Our target was a bacterial Rid family detoxifying hydrolase: MKKAIEGKDIPQAVGPYSAAIRVKDMLFTSGQLPINPETNELVKGDIKLVAKQIFKNIENILMKEGFSLDDVVKVTVFSASMSYFNDFNEYYATLFKKPFPARSFFEVSKLPKDAQLEAEVIAIKS

We started from this nanobody: QVQLQESGGGLVQAGGSLRLSCAASGTGFILDKAGWYRQAPGKEREFVATITRGGSTDYADSVKGRFTISRDNAKNTVYLQMNSLKPEDTAVYYCAVRVTILTELGGIRTYWGQGTQVTVSS

The site lay mostly on target helices carrying Lys52, Lys56, Glu59, Asn60, Met63, Lys64 and Tyr91, with loops contributing Lys8, Asp9 and Glu38. I'll number each chain sequentially, without an antibody scheme. Every structure and change in binding here was computed, and none was measured.

## Mutant 1

Relative to the starting nanobody, a mutant with lysine in place of Thr100, tryptophan in place of Ile108 and leucine in place of Thr110 was predicted to bind far worse. Among these CDR3 residues, Thr100 had grazed target Lys52, Ile108 had nestled against target Phe55, Leu69 and Leu95, and Thr110 had hydrogen-bonded to target Glu59. No reliable pose emerged, so we couldn't apportion blame.

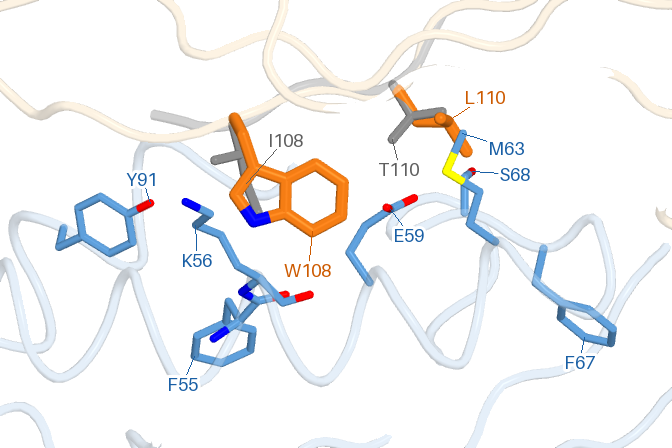
Tryptophan in place of Ile108 and leucine in place of Thr110, overlaid on the earlier pose near target Phe55 and Glu59, with old side chains gray, new ones orange and target residues blue. Here and below, any dashes link polar atoms that lie close in one sampled model; a bond that most other predictions lack is treated as absent in the text.

## Mutant 2

The model said that tyrosine in place of Ile108, alone, greatly weakened the interface. Isoleucine had fitted against those hydrophobic residues beside target Lys56 and Glu59. Perhaps the ring was too bulky, though the mutant couldn't be placed well enough to check.

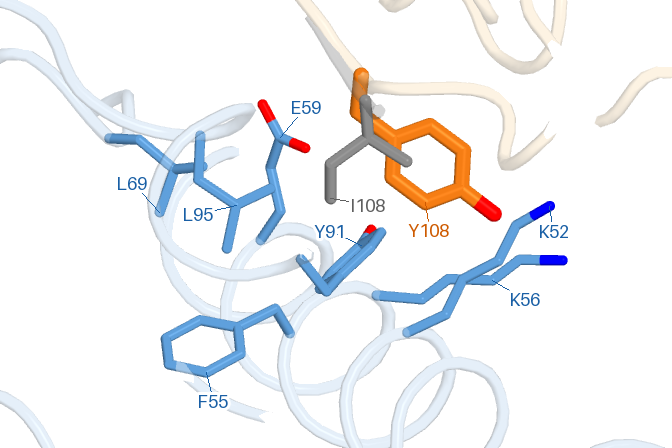
Tyrosine in place of Ile108, near target Phe55, Leu69 and Leu95.

## Mutant 3

In this binder, leucine in place of Asp32, arginine in place of Lys33 and threonine in place of Arg109 sharply reduced predicted binding. In CDR1, Asp32 and Lys33 had formed salt bridges with target Lys56 and Asp9, respectively, while CDR3's Arg109 had reached target Thr94. The new pose was uncertain, but leucine had no charge to replace the aspartate's.

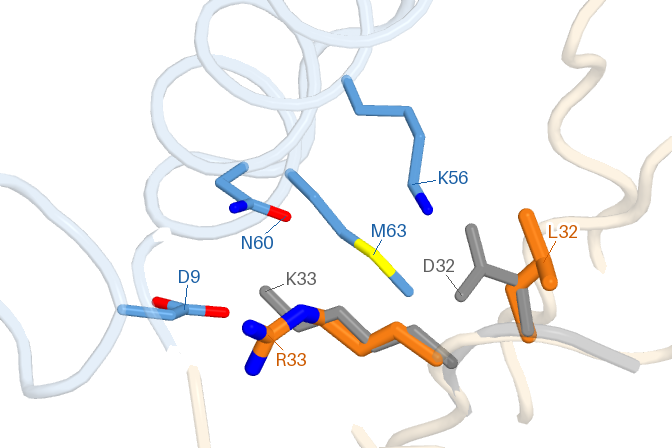
Arginine in place of Lys33 and leucine in place of Asp32, overlaid on the earlier pose near target Asp9 and Lys56.

## Mutant 4

For arginine in place of Asp32, leucine in place of Val97 and valine in place of Ile108, computed binding was far lower. CDR3's Val97 had only brushed target Met63, whereas the other two residues had made firm contacts. Arginine may have repelled target Lys56, but we had no trustworthy structure to confirm it.

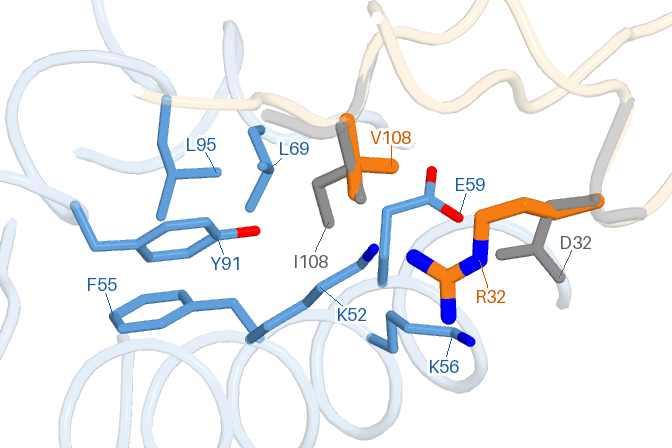
Valine in place of Ile108 and arginine in place of Asp32, overlaid on the earlier pose near target Phe55 and Lys56.

## Mutant 5

With only threonine in place of Arg109, binding was expected to be greatly reduced. Arginine had hydrogen-bonded to the backbone of target Thr94, and without it the nanobody found no convincing position. That bond may have helped anchor CDR3 in the starting design, which remained the running best.

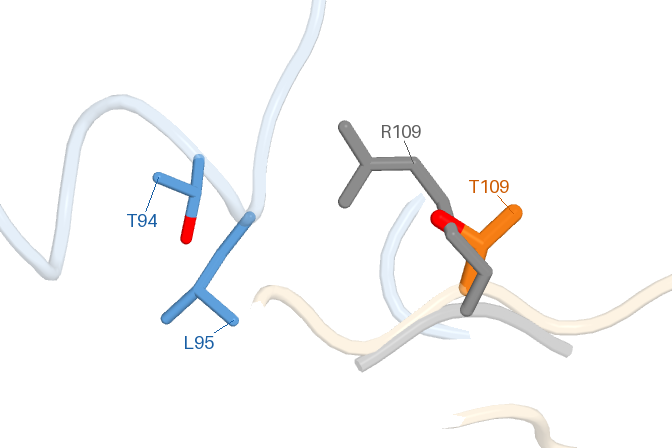
Threonine in place of Arg109, near target Thr94 and Leu95.

## Mutant 6

Relative to the running best, a mutant with methionine in place of Thr52, glutamate in place of Arg53 and glutamate in place of Ile108 was predicted to bind far better. In CDR2, Met52 traded a hydrogen bond to target Glu38 for packing against target Asp9 and Glu38. Glu53 skimmed that same glutamate, where arginine had made no lasting contact. Glu108 gave up the hydrophobic contacts, lay against target Lys52 and Lys56, and formed a salt bridge with the former.

An acid plausibly suited those lysines, but the whole pose also shifted, and framework Glu44 gained a salt bridge to target Lys125. No single mutation could take the credit, and all three were carried forward.

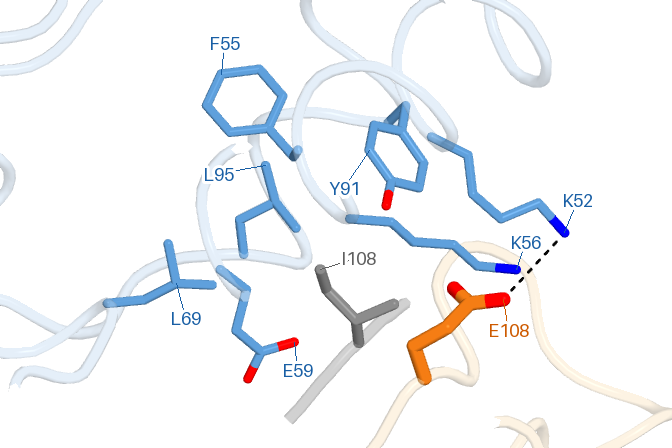
Glutamate in place of Ile108, near target Lys52, Phe55 and Lys56.

## Mutant 7

According to the model, asparagine in place of Asp58, lysine in place of Glu108 and valine in place of Thr110 severely weakened the interface. CDR2's Asp58 had paired with target Lys64, Glu108 with target Lys52, and Thr110 with target Glu59. Removing one charge, reversing another and deleting a hydroxyl could each have hurt, and no dependable pose remained.

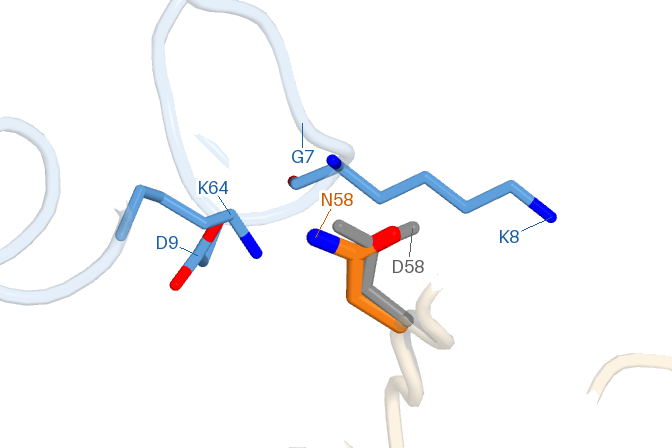
Asparagine in place of Asp58, overlaid on the earlier pose near target Lys8, Asp9 and Lys64.

## Mutant 8

In this binder, tyrosine in place of Thr50, histidine in place of Thr57 and serine in place of Thr110 cut predicted binding steeply. In CDR2, Thr50 had rested on target Asp9, and Thr57 had grazed target Lys8. Thr110 had contacted target Glu59 and Met63. Crowding by tyrosine or loss of threonine's methyl group might have mattered, but the new contacts were unresolved.

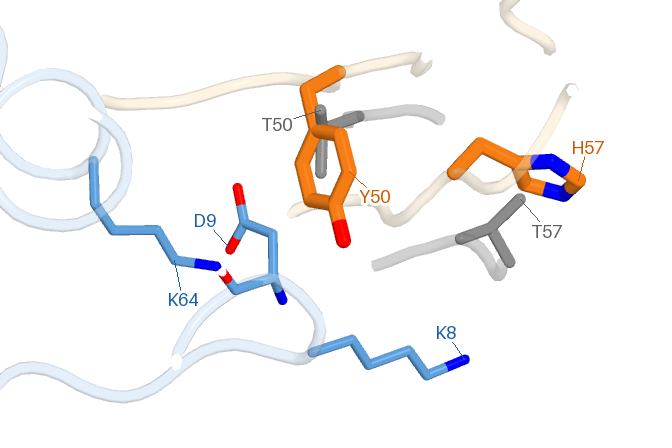
Tyrosine in place of Thr50 and histidine in place of Thr57, near target Lys8, Asp9 and Lys64.

## Mutant 9

For phenylalanine in place of Lys33, predicted binding was higher. This CDR1 lysine had made a salt bridge to target Asp9 and a hydrogen bond to target Asn60. The ring gave up both bonds, yet still lay against both residues and also reached target Met63. Nearby, binder Thr50 gained a hydrogen bond to target Asp9. Broader packing apparently outweighed the polar losses, and Phe33 joined the running best.

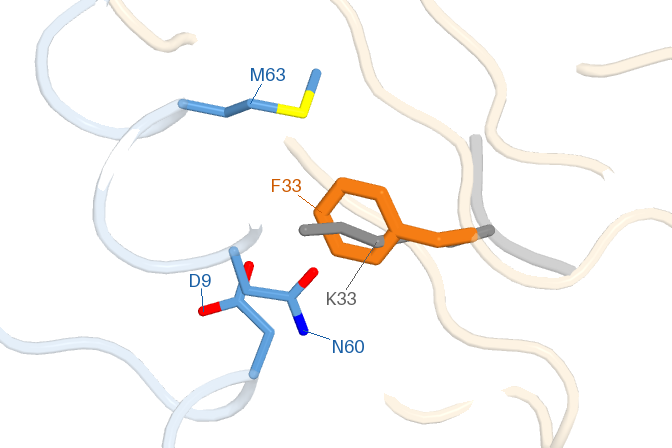
Phenylalanine in place of Lys33, near target Asp9, Asn60 and Met63.

## Mutant 10

With glutamine in place of Asp32, serine in place of Gly54 and serine in place of Asp58, modelled binding was much reduced. The aspartates had bridged to target Lys56 and Lys64, and the backbone of CDR2's Gly54 had bonded to target Glu38. Neutralizing both acids was a plausible cause, although the mutant's placement was unreliable.

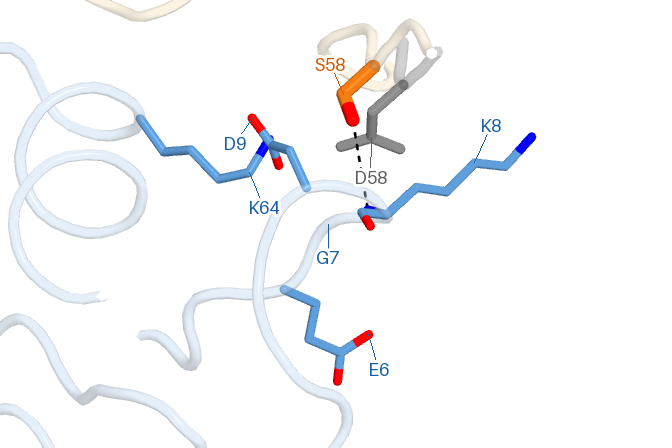
Serine in place of Asp58, near target Gly7, Lys8 and Lys64.

## Mutant 11

Against the running best, a mutant with aspartate in place of Gly54, tyrosine in place of Arg98 and lysine in place of Arg109 was expected to bind far worse. CDR3's Arg98 had held target Glu59 by a salt bridge and target Asn60 by a hydrogen bond, while Arg109 no longer had a stable partner. No clear pose formed, perhaps because tyrosine lacked arginine's charge or the new aspartate repelled target Glu38.

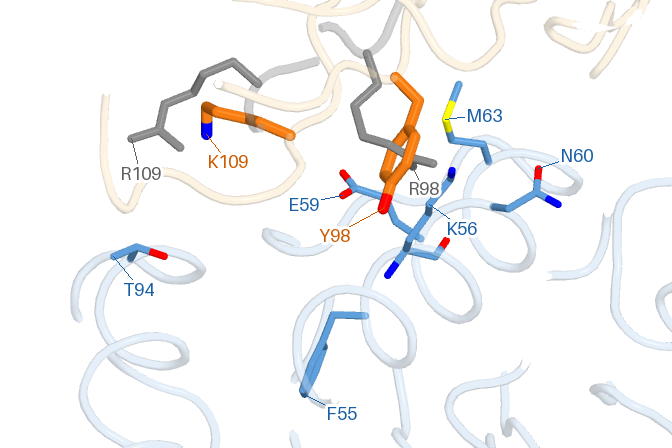
Tyrosine in place of Arg98 and lysine in place of Arg109, near target Glu59, Asn60 and Thr94.

## Mutant 12

The model said that glycine in place of Ser56 left the interface about as strong. This CDR2 position lost its side-chain hydrogen bond and packing with target Glu38 but kept its backbone bond, suggesting that the hydroxyl was dispensable. The running best retained serine.

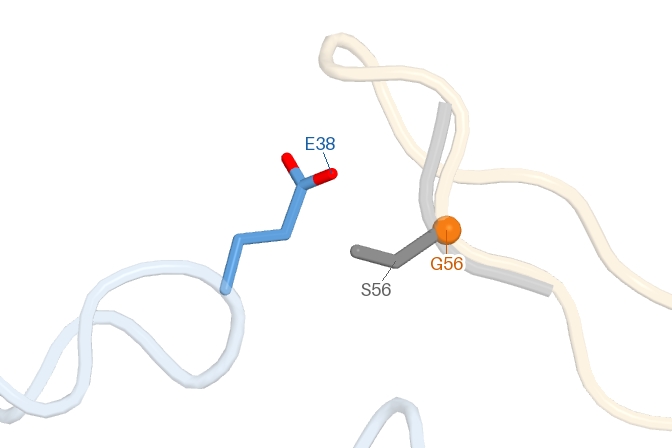
Glycine in place of Ser56, beside target Glu38.

## Mutant 13

In this binder, glycine in place of Ser56 together with asparagine in place of Ala96 greatly reduced computed binding. Glycine alone had been neutral, which implicated the asparagine in CDR3. Like alanine, it only skimmed target Met63, so its own contacts explained little. The harm may have been indirect: Phe33 lost its packing with target Met63, and Asp32 and Glu108 lost theirs with target Lys56.

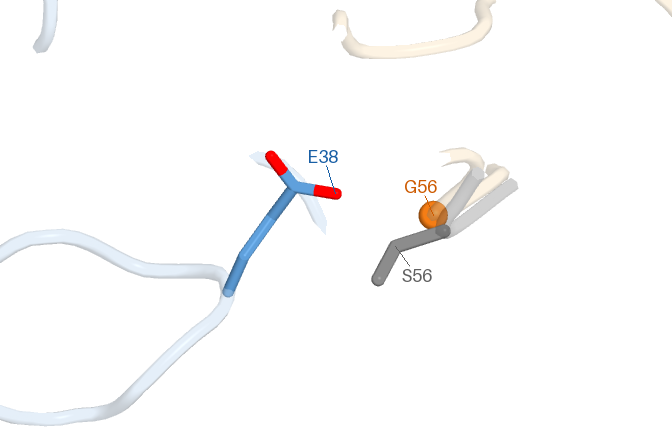
Glycine in place of Ser56 in this mutant, beside target Glu38.

## Mutant 14

For serine in place of Met52, serine in place of Gly106 and lysine in place of Arg109, predicted binding was far lower. Methionine had covered target Asp9, Pro37 and Glu38, whereas Ser52 only hydrogen-bonded to the last. Binder Gly54 and Gly55 also lost their backbone bonds to that glutamate. In CDR3, Ser106 engaged target Tyr91 and Thr94 more closely, and position 109 remained unengaged. A loosened CDR2 seemed the likeliest explanation, though no mutation was isolated.

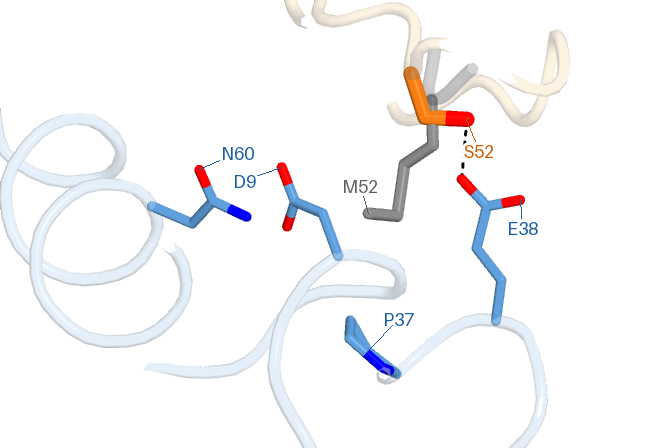
Serine in place of Met52, near target Asp9, Pro37 and Glu38.

## Mutant 15

With lysine in place of Thr50 and glutamine in place of Asp58, binding was expected to fall sharply. Thr50 had hydrogen-bonded to target Asp9, and Asp58 had paired with target Lys64. Adding a positive charge while removing an acid may have sat badly with that target lysine, but no credible pose was available.

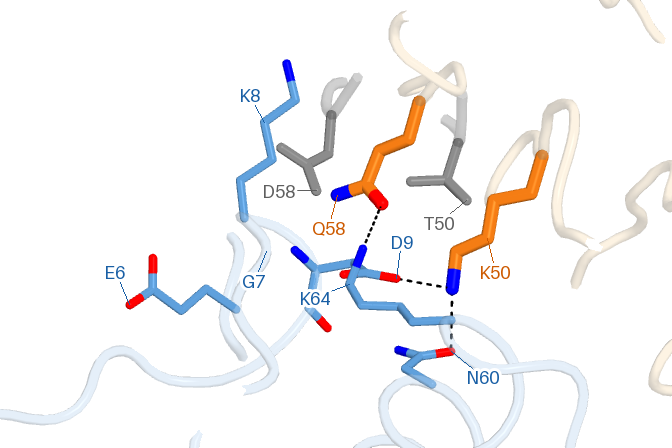
Glutamine in place of Asp58 and lysine in place of Thr50, near target Asp9 and Lys64.

## Mutant 16

Relative to the running best, the mutant with lysine in place of Asp32 was predicted to bind far worse. Aspartate had leaned on target Lys56 and formed a salt bridge with it, while the new lysine made no persistent contact, consistent with repulsion. Binder Glu108 picked up a bridge to target Lys56, but binder Phe33 and Leu105 both lost some packing.

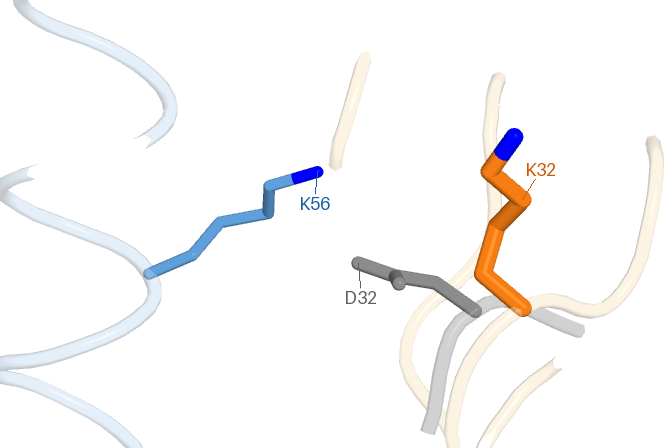
Lysine in place of Asp32, near target Lys56.

## Mutant 17

The model said that leucine in place of Ser56 and aspartate in place of Thr100 strengthened the interface. Leu56 gave up serine's side-chain hydrogen bond, kept the backbone bond and packing with target Glu38, and extended onto target Lys8. Where threonine had scarcely reached target Lys56, Asp100 formed salt bridges with target Lys52 and Lys56. Glu108 lost its own bridge and settled against target Tyr91. Either mutation could have helped, and both were kept.

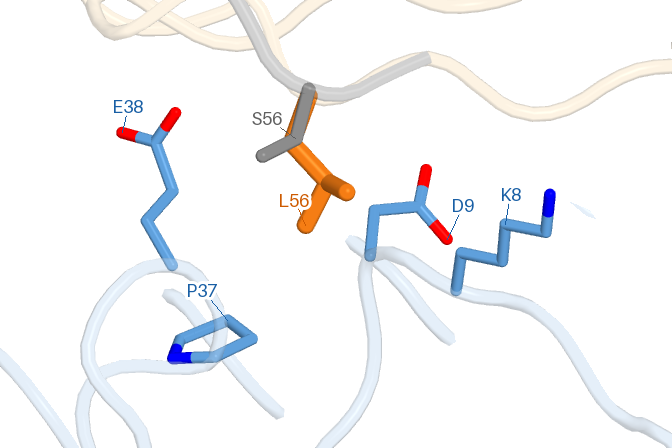
Leucine in place of Ser56, near target Lys8 and Glu38.

## The overall best

That mutant was the best overall, predicted to bind far better than the start: QVQLQESGGGLVQAGGSLRLSCAASGTGFILDFAGWYRQAPGKEREFVATIMEGGLTDYADSVKGRFTISRDNAKNTVYLQMNSLKPEDTAVYYCAVRVDILTELGGERTYWGQGTQVTVSS

It carried Phe33, Met52, Glu53, Leu56, Asp100 and Glu108, and its interface was modelled with confidence.

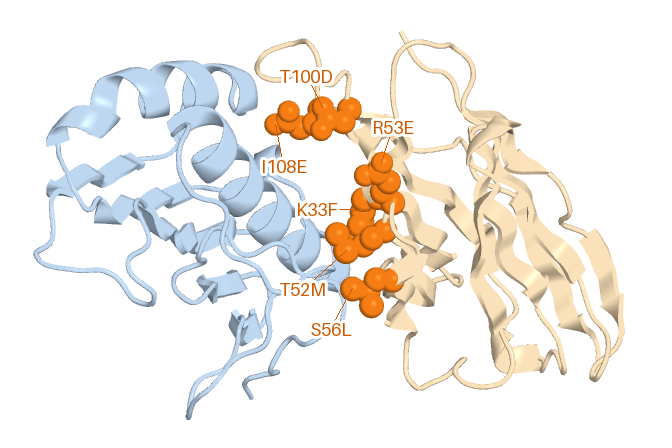
The whole complex, with the target pale blue, the binder pale orange and side chains differing from the start as orange spheres.

So what did this target want? The predictions favored acids facing its lysines: binder Asp32 and Asp100 at target Lys56, Asp100 also at target Lys52, and Asp58 at target Lys64. Of these, only Asp32 was tested alone. They also favored large hydrophobic side chains in the binder, most clearly Phe33 against target Met63, with Met52 and Leu56 along the target's loops. Binder Glu108 lay between target Lys52 and Tyr91, Arg98 and Thr110 supplied polar partners for target Glu59, and the CDR2 backbone held target Glu38.

The predictions argued against a positive charge at binder position 32, an aromatic ring at 108 in the starting pose, and probably asparagine at 96. More tentatively, since those mutations came in groups, they favored keeping Thr50 small, Met52 long, and the polar groups of Asp58, Arg98 and Thr110 as they were.